Mutating a minibinder against an HNH endonuclease motif protein

The target, an HNH endonuclease signature motif containing protein from uncultured Cellulosilyticum sp.: MDYKECYGCRKMMPKSNKGCYCPECRGSITESKKQYSVKAETEKVYKSDQWRRTKEEALKRSHYMCEVCEHMGIVKRADAVHHIIKVADGNNSTHFDLNNLVCVCDKHHRKIEGLNKNELIGYLSDLLG

The starting binder, 87 residues long: MSELEEEILRVARRVAEDDSPFPPGKERKNRLMDLVIEYLEEAGVIDREDSSEEIFDAVQQFYEIKRRTRGDREAFARELLRYLESQ

Computed backbone of the complex, before any changes:
């Protein structure tokens, strides 16, 4: 009987299994590597000079106002610039596109932070025209 | 009066009647705000690269004037220009 131990879960598996991880642990490792790679790429975008310039251009376009508050007739300072298509889901044609950015105060940033693309577009529908 | 002042009055009259947060009203309002900032920059009140607080203060005054003039074209345009000239 030819068995070996999975390095992840310690359960016995056939020696014919390729590699040191059972199929279930191998799937978990693959997903973890995918998440780290997306996080690293996202951090590169936010640290870039192009993002710094794009962010400031978005703020100047909004006259440093929260665009959601402005739509409601309220003057409030923007605290963040939010991507409609998130950096994790986009590419260079969306990361730095001013039409993919909205300037928001802390209150509205908290309201939209957890929304997916379709939910966010619905929330901003009057603003986006 | 200067060409910039004439354009400010012209656009302000159009903005005063249109409270819409949608295009084209929103675009016209944004153009007027850009003209206001240009005026203040030429007057030495604002440096666009280094003046986010001064820009936001001007925006607050813009909206206050718009609110208190209640859609009156001539009142909004004249009060806005008077504010700018007082800076």
């Amino acid at each position: 009987m030819d068995y070996k131990e999975c390095y992840g879960c310690r359960k016995m598996m056939p020696k014919s299994n390729k590699g040191c991880y059972c199929p279930e642990c191998r799937g978990s490792i693959t997903e973890s590597k995918k998440q780290y790679s997306v996080k690293a790429e996202t951090e590169k975008v936010y640290k870039s000079d192009q993002w710094r310039r794009t962010k400031e251009e978005a703020l100047k376009r909004s006259h440093y106002m929260c665009e959601v508050c402005e739509h409601m007739g309220i003057v409030k300072r923007a605290d963040a610039v939010h991507h409609i298509i998130k950096v994790a889901d986009g590419n260079n044609s969306t990361h730095f596109d001013l039409n993919n950015l909205v300037c928001v105060c802390d209150k509205h940033h908290r309201k939209i932070e957890g929304l997916n693309k379709n939910e966010l577009i619905g929330y901003l529908s009057d603003l986006l025209g | 009066m200067s060409e910039l002042e004439e354009e400010i009055l012209r656009v302000a009259r159009r903005v005063a009647e249109d409270d819409s947060p949608f295009p084209p009203g929103k675009e016209r309002k944004n153009r007027l705000m850009d003209l206001v900032i240009e005026y203040l920059e030429e007057a030495g009140v604002i440096d666009r690269e280094d003046s986010s607080e001064e820009i936001f203060d001007a925006v607050q005054q813009f909206y206050e004037i718009k609110r208190r003039t209640r859609g009156d074209r001539e009142a909004f345009a004249r009060e806005l220009l008077r504010y700018l000239e007082s800076q």

The site centers on two target loop segments, H63 to M65 and V75 to R77, and the helix between them, which carries E70 and H71. The binder meets it with its second and third helices and a long loop. Nothing here is measured: structures and binding outcomes are all computed. Each trial mutates the best binder so far, called the reference, which at first is the starting design.

Trial 1 combines R48K, E49V and S52P. R48 grazes target K60, E49 has no lasting contact, and S52 touches target Y64 and hydrogen-bonds to R77. Does this variant bind less well than the reference?

Prediction: yes, less well. The binder repositions, with P52 against target M65 and V75 and nothing steady from K48 or V49. Binder F22, N30 and I55 lose their partners, which new loop contacts apparently cannot offset.

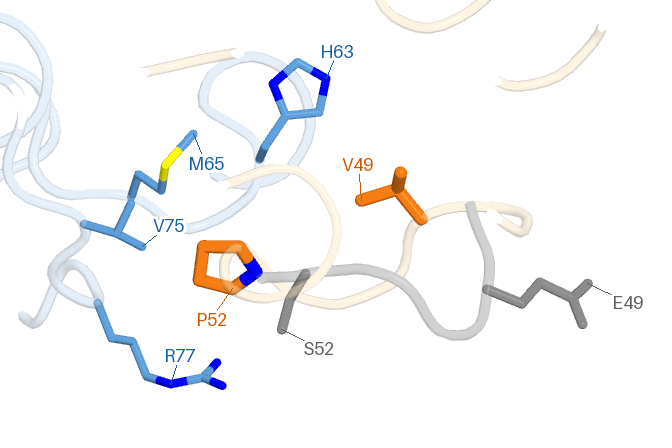
S52P and E49V near target H63, M65, V75 and R77, the old binder overlaid on the new pose, with old side chains gray, new ones orange and target residues blue. These views use one predicted model apiece and draw its polar contacts as dashes; a bond that most other predictions lack is treated as absent in the text.

Trial 2 is Q60V, in the third helix, where glutamine only brushes target V75. Is the variant better, worse or the same?

Prediction: better, and it becomes the reference. Valine's contact is just as faint. A nonpolar group may suit this neighbor, but the contacts do not explain the gain.

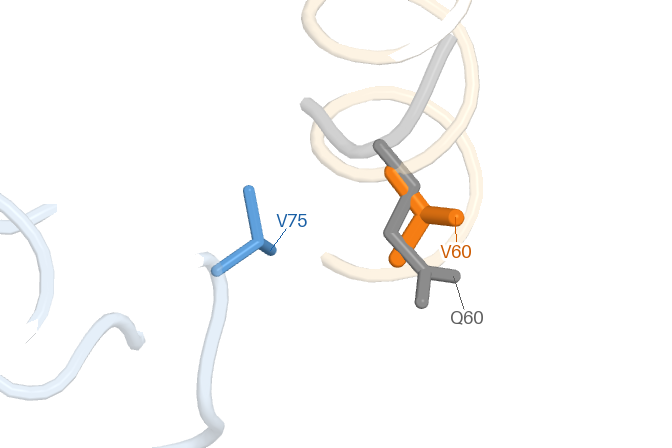
Q60V beside target V75.

Trial 3 makes M33F, S52R and Y63F. M33 rests on target H63, S52 bonds to target R77, and binder Y63 lies over target M65 and V75, hydrogen-bonding to E70. Might we expect poorer binding?

Prediction: yes, far poorer, with no reliable placement of the binder. Added bulk, an arginine near target R77 and the missing hydroxyl could each contribute.

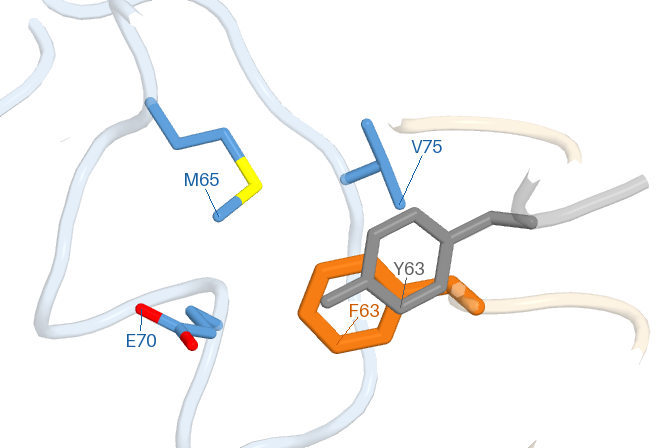
Y63F with target M65, E70 and V75.

Trial 4 tries R48Y, E53I and Y63H. R48 skims target K60, E53 forms a salt bridge with target R77, and Y63 bonds to target E70. What does this do to binding?

Prediction: it weakens. Y48 gains contact with target K60, including a backbone hydrogen bond, and the new histidine still covers target M65 and V75. But the links to R77 and E70 disappear, probably costing more than Y48 adds.

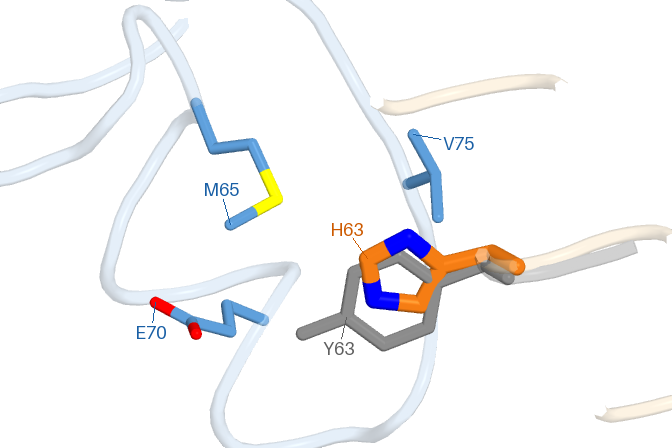
Y63H with target M65, E70 and V75.

Trial 5 brings P21R, K26W and S52W. In the long loop, P21 leans on target H71 and K26 grazes target L127, while S52 sits by target Y64 and R77. Would the variant bind less well?

Prediction: yes, much less well, and its position is uncertain. Three larger side chains may crowd the interface, though none can be singled out.

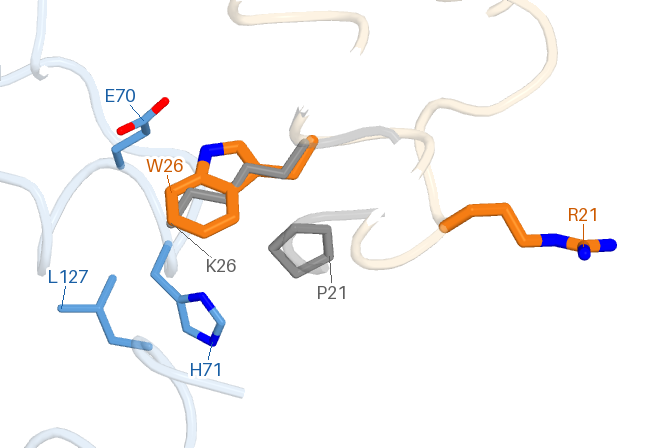
P21R and K26W on the earlier design's pose, near target E70, H71 and L127.

Trial 6 changes the start of the third helix with S52T, E53F and I55V. S52 and E53 both engage target R77, and I55 rests against target Y64. Does the variant at least match the reference?

Prediction: no, it falls far short, with no convincing bound arrangement. Removing the acid while adding two beta-branched residues may disturb this end of the helix.

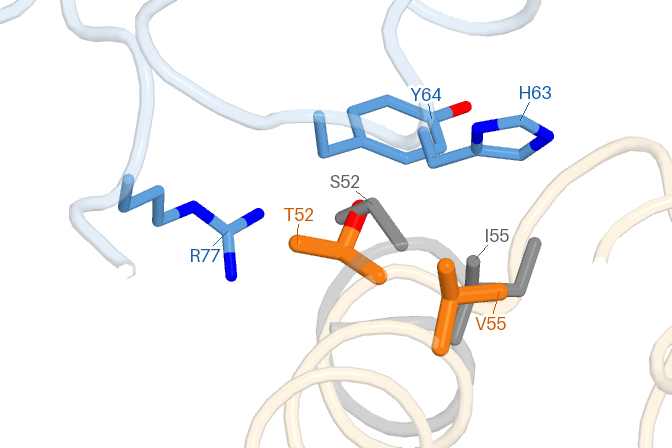
S52T and I55V on the earlier design's pose, near target H63, Y64 and R77.

Trial 7 is M33L, at a second-helix position touching target H63. Does it bind less well than the reference?

Prediction: yes, less well. Leucine still reaches H63, but the binder moves. Its R28 pairs with target E67 while approaching the positive R61, and its P21, N30 and F56 each lose a contact. Flexible methionine may fit better than a branched chain.

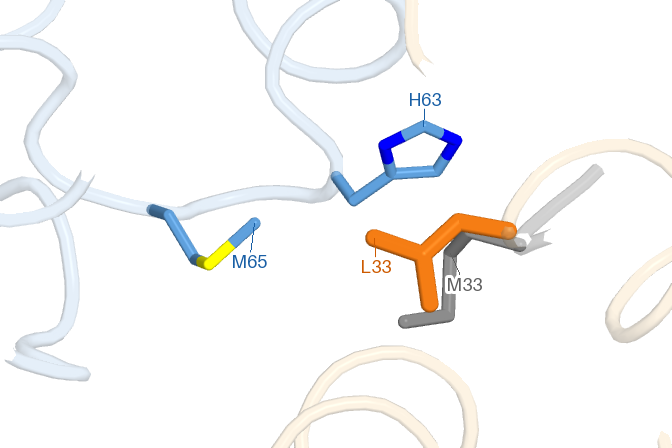
M33L with target H63 and M65.

Trial 8, K29E, reverses the charge of a loop lysine that lightly touches target E70. Is it better, worse or the same?

Prediction: far worse. E29 holds no contact, binder K26 pairs with target E70, and binder P21 leaves target H71. Repulsion between the two glutamates plausibly rearranges the loop, so even a faint contact can matter.

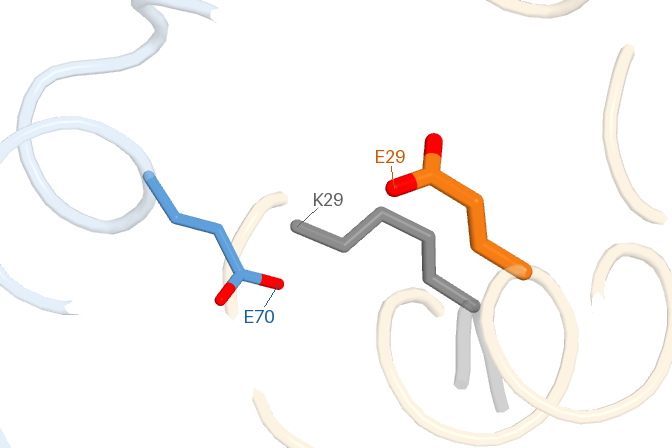
K29E near target E70.

Trial 9 is V59A, trimming a third-helix residue that lies against target M65. Might binding be poorer?

Prediction: no, it should be similar, and the reference is unchanged. Alanine still meets M65, while binder I55 gains contact with target H63 and binder Y63 fits against target E70. A methyl group seems sufficient here.

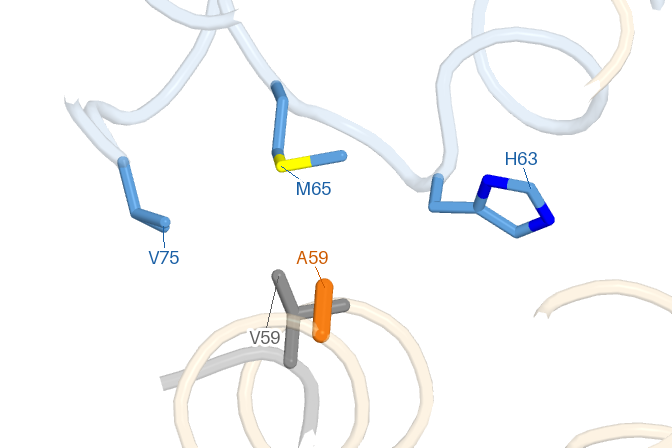
V59A with target H63, M65 and V75.

Trial 10 is I37F, in the second helix, where isoleucine just reaches target H63. What happens to binding?

Prediction: it becomes much weaker, and no trustworthy complex emerges. The ring may be too large for the space beside H63, or may disturb the binder's own packing.

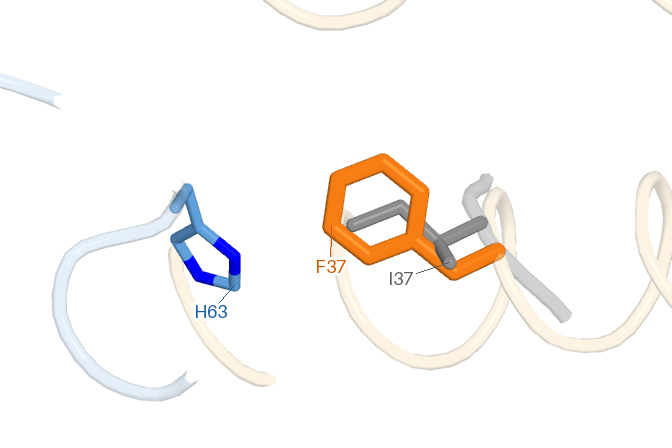
I37F near target H63.

Trial 11 is I55F, replacing the isoleucine against target Y64. Would this bind less well?

Prediction: yes, far less well, without a dependable binding geometry. Aromatic rings can stack favorably, but this spot probably lacks room for a second one.

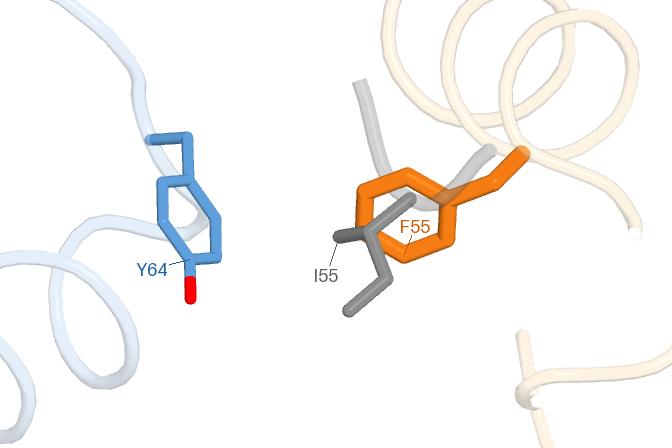
I55F near target Y64.

Trial 12 combines E53D, F56Y and V59A. E53 pairs with target R77, F56 spans target Y64, M65, V75, K76 and R77, and V59 touches target M65. Is the variant at least as good as the reference?

Prediction: yes, it surpasses it, and all three mutations carry forward. D53 keeps the salt bridge, and Y56 keeps the ring's contacts while adding a hydrogen bond to the backbone of target R77. A59 still meets M65, binder I55 and Y63 gain contacts as in trial 9, and binder N30 leaves target H63. Since V59A alone makes little difference, the new bond is an appealing explanation, but the shorter acid could also matter.

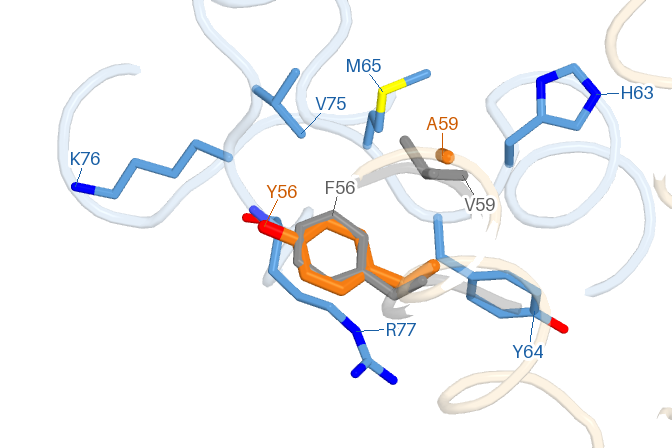
F56Y and V59A with target H63, Y64, M65, V75, K76 and R77.

Trial 13 makes F22H, K26N and Y63F. F22 contacts target H71, K26 brushes target L127, and Y63 covers target M65, E70 and V75, bonding to E70. Does it bind less well?

Prediction: yes, less well. The binder shifts, H22 only skims target H71, and N26 has no lasting partner. F63 retains the packing but cannot make the hydrogen bond. Either that loss or the looser loop could be responsible.

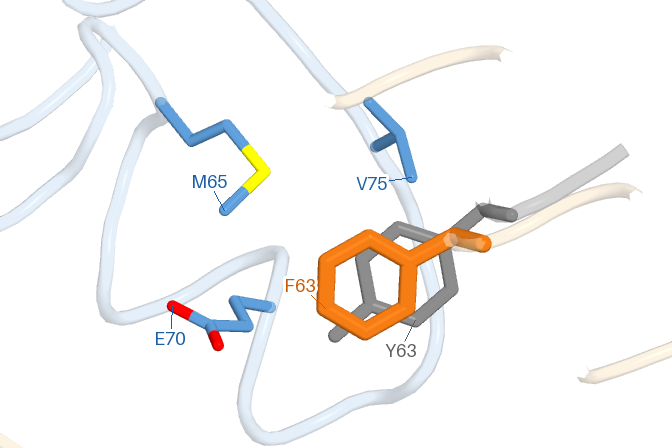
Y63F with target M65, E70 and V75.

Trial 14 is I55A, at a residue now touching both target H63 and Y64. Is it better, worse or the same?

Prediction: far worse. Alanine keeps Y64 but no longer reaches H63, probably leaving a gap. Together with I55F, this suggests a narrow size tolerance.

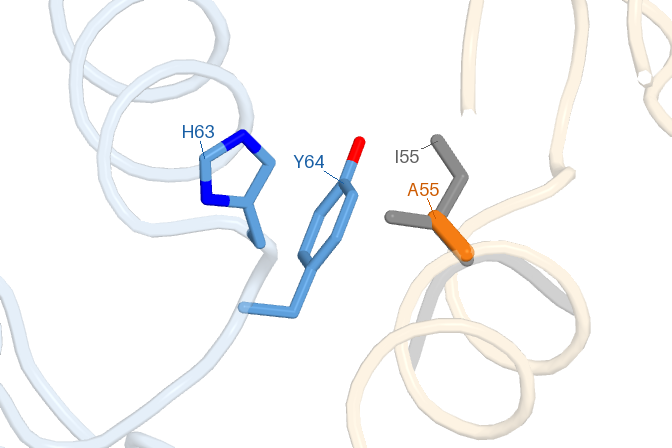
I55A with target H63 and Y64.

Trial 15 is S52P alone. The serine touches target Y64 and hydrogen-bonds to target R77. Might we expect poorer binding?

Prediction: no, binding should improve, and this becomes the reference. Proline stays against Y64 and gives up the hydrogen bond. It often suits the first turn of a helix and may steady this one. Trial 1 included the same mutation with different companions and an earlier reference, a reminder that a combined result does not judge each part.

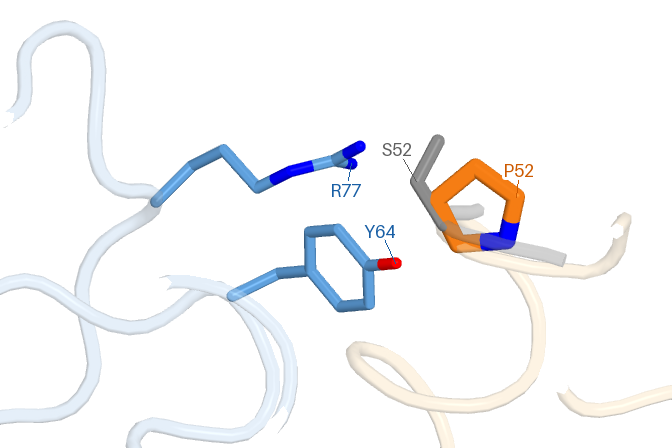
S52P with target Y64 and R77.

Trial 16 tries R28M, I37N and Y56E. R28 pairs with target E67, bonds to the L101 backbone and touches L127 and L128, though it lies near the positive R61. I37 grazes target H63, and Y56 spans both target loops. What is the consequence for binding?

Prediction: it becomes far weaker, and the binder cannot be placed with confidence. Removing two extensively connected side chains probably accounts for much of this, although I37N may contribute.

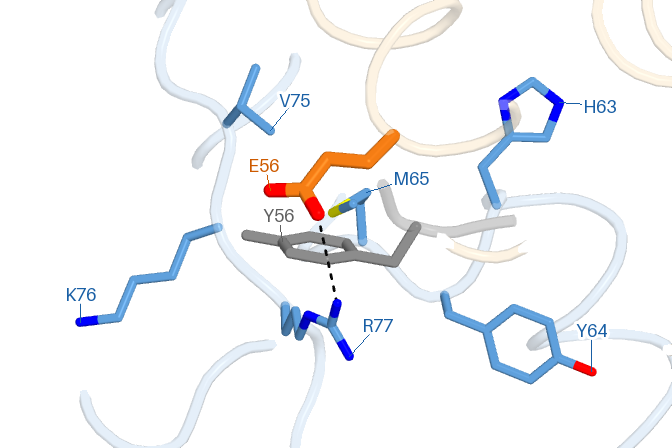
Y56E with target H63, Y64, M65, V75, K76 and R77.

Trial 17 brings E49Q, I55A and V60R. E49 now forms a salt bridge with target K60, I55 meets target H63 and Y64, and V60 brushes target V75. Would it bind less well?

Prediction: yes, much less well. None of the new residues holds a contact, and the binder slides, its loop trading partners. I55A is damaging alone in trial 14, so the other two mutations remain hard to judge.

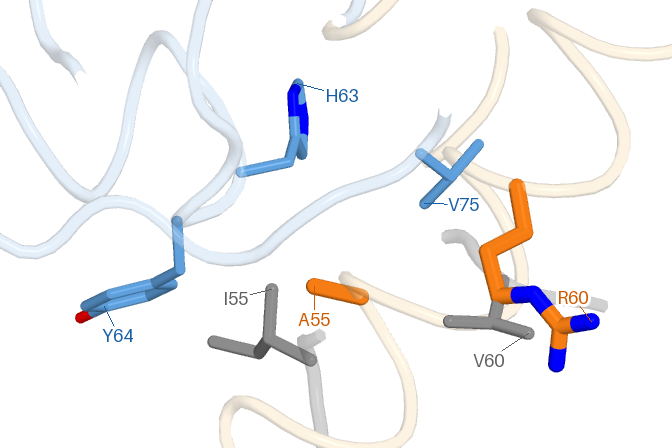
I55A and V60R with target H63, Y64 and V75.

Trial 18 is D53F, replacing the acid paired with target R77. Does it at least equal the reference?

Prediction: no, it falls far short. The ring lies against R77, but the binder moves and its P21 and F22 leave target E70. Packing against this arginine appears to be a poor substitute for pairing with its charge.

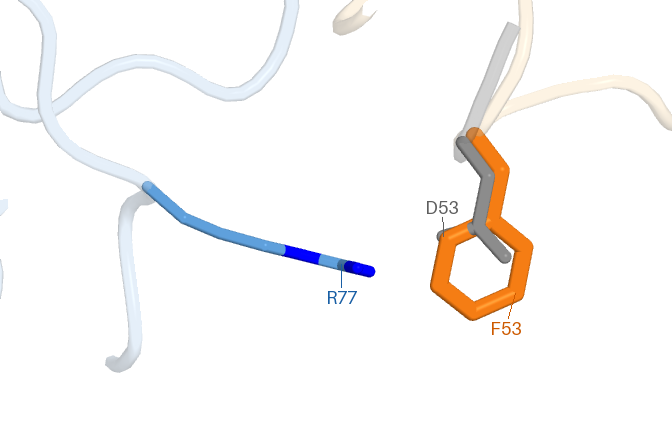
D53F beside target R77.

Trial 19 is I55V, shortening the side chain against target H63 and Y64 by one carbon. Does it bind less well?

Prediction: yes, less well. Valine keeps both contacts but presumably fills the space less completely. The loss is milder than with alanine or phenylalanine.

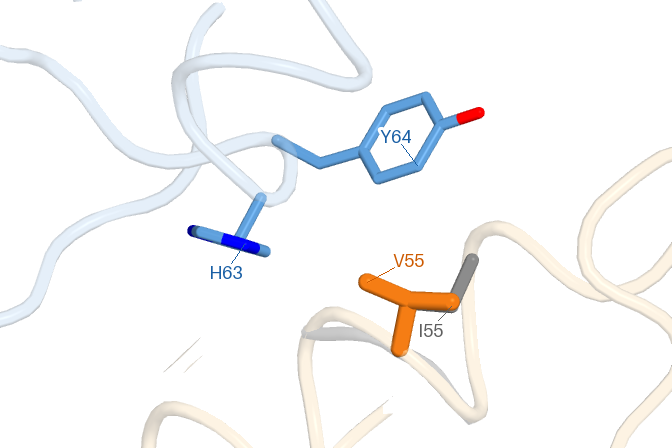
I55V with target H63 and Y64.

The best design overall comes from trial 15 and carries S52P, E53D, F56Y, V59A and Q60V. It is predicted to bind far better than the start, with a confidently modelled interface.

Its sequence: MSELEEEILRVARRVAEDDSPFPPGKERKNRLMDLVIEYLEEAGVIDREDSPDEIYDAAVQFYEIKRRTRGDREAFARELLRYLESQ

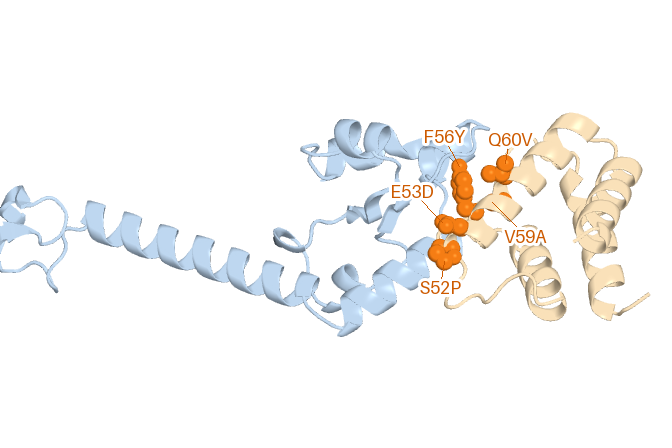
The final complex, target pale blue and binder pale orange, with side chains that differ from the start as orange spheres.

The predictions favor a closely fitted third helix. On the binder, that means proline at 52 against target Y64, an acid at 53 for target R77, and isoleucine at 55 against target H63 and Y64. Tyrosine at 56 spans the two target loops and bonds to the backbone, alanine suffices at 59, and valine beats glutamine at 60. Tyrosine at 63 supplies a hydroxyl for target E70, though it is never changed alone.

Elsewhere, the favored binder keeps M33 and D34 against target H63, R28 paired with target E67, E49 paired with target K60, and P21 and F22 against target E70, though of these only M33 is tested singly. The predictions argue against leucine at 33, an acid at 29, phenylalanine at 37 or 53, and either enlarging or shrinking the isoleucine at 55.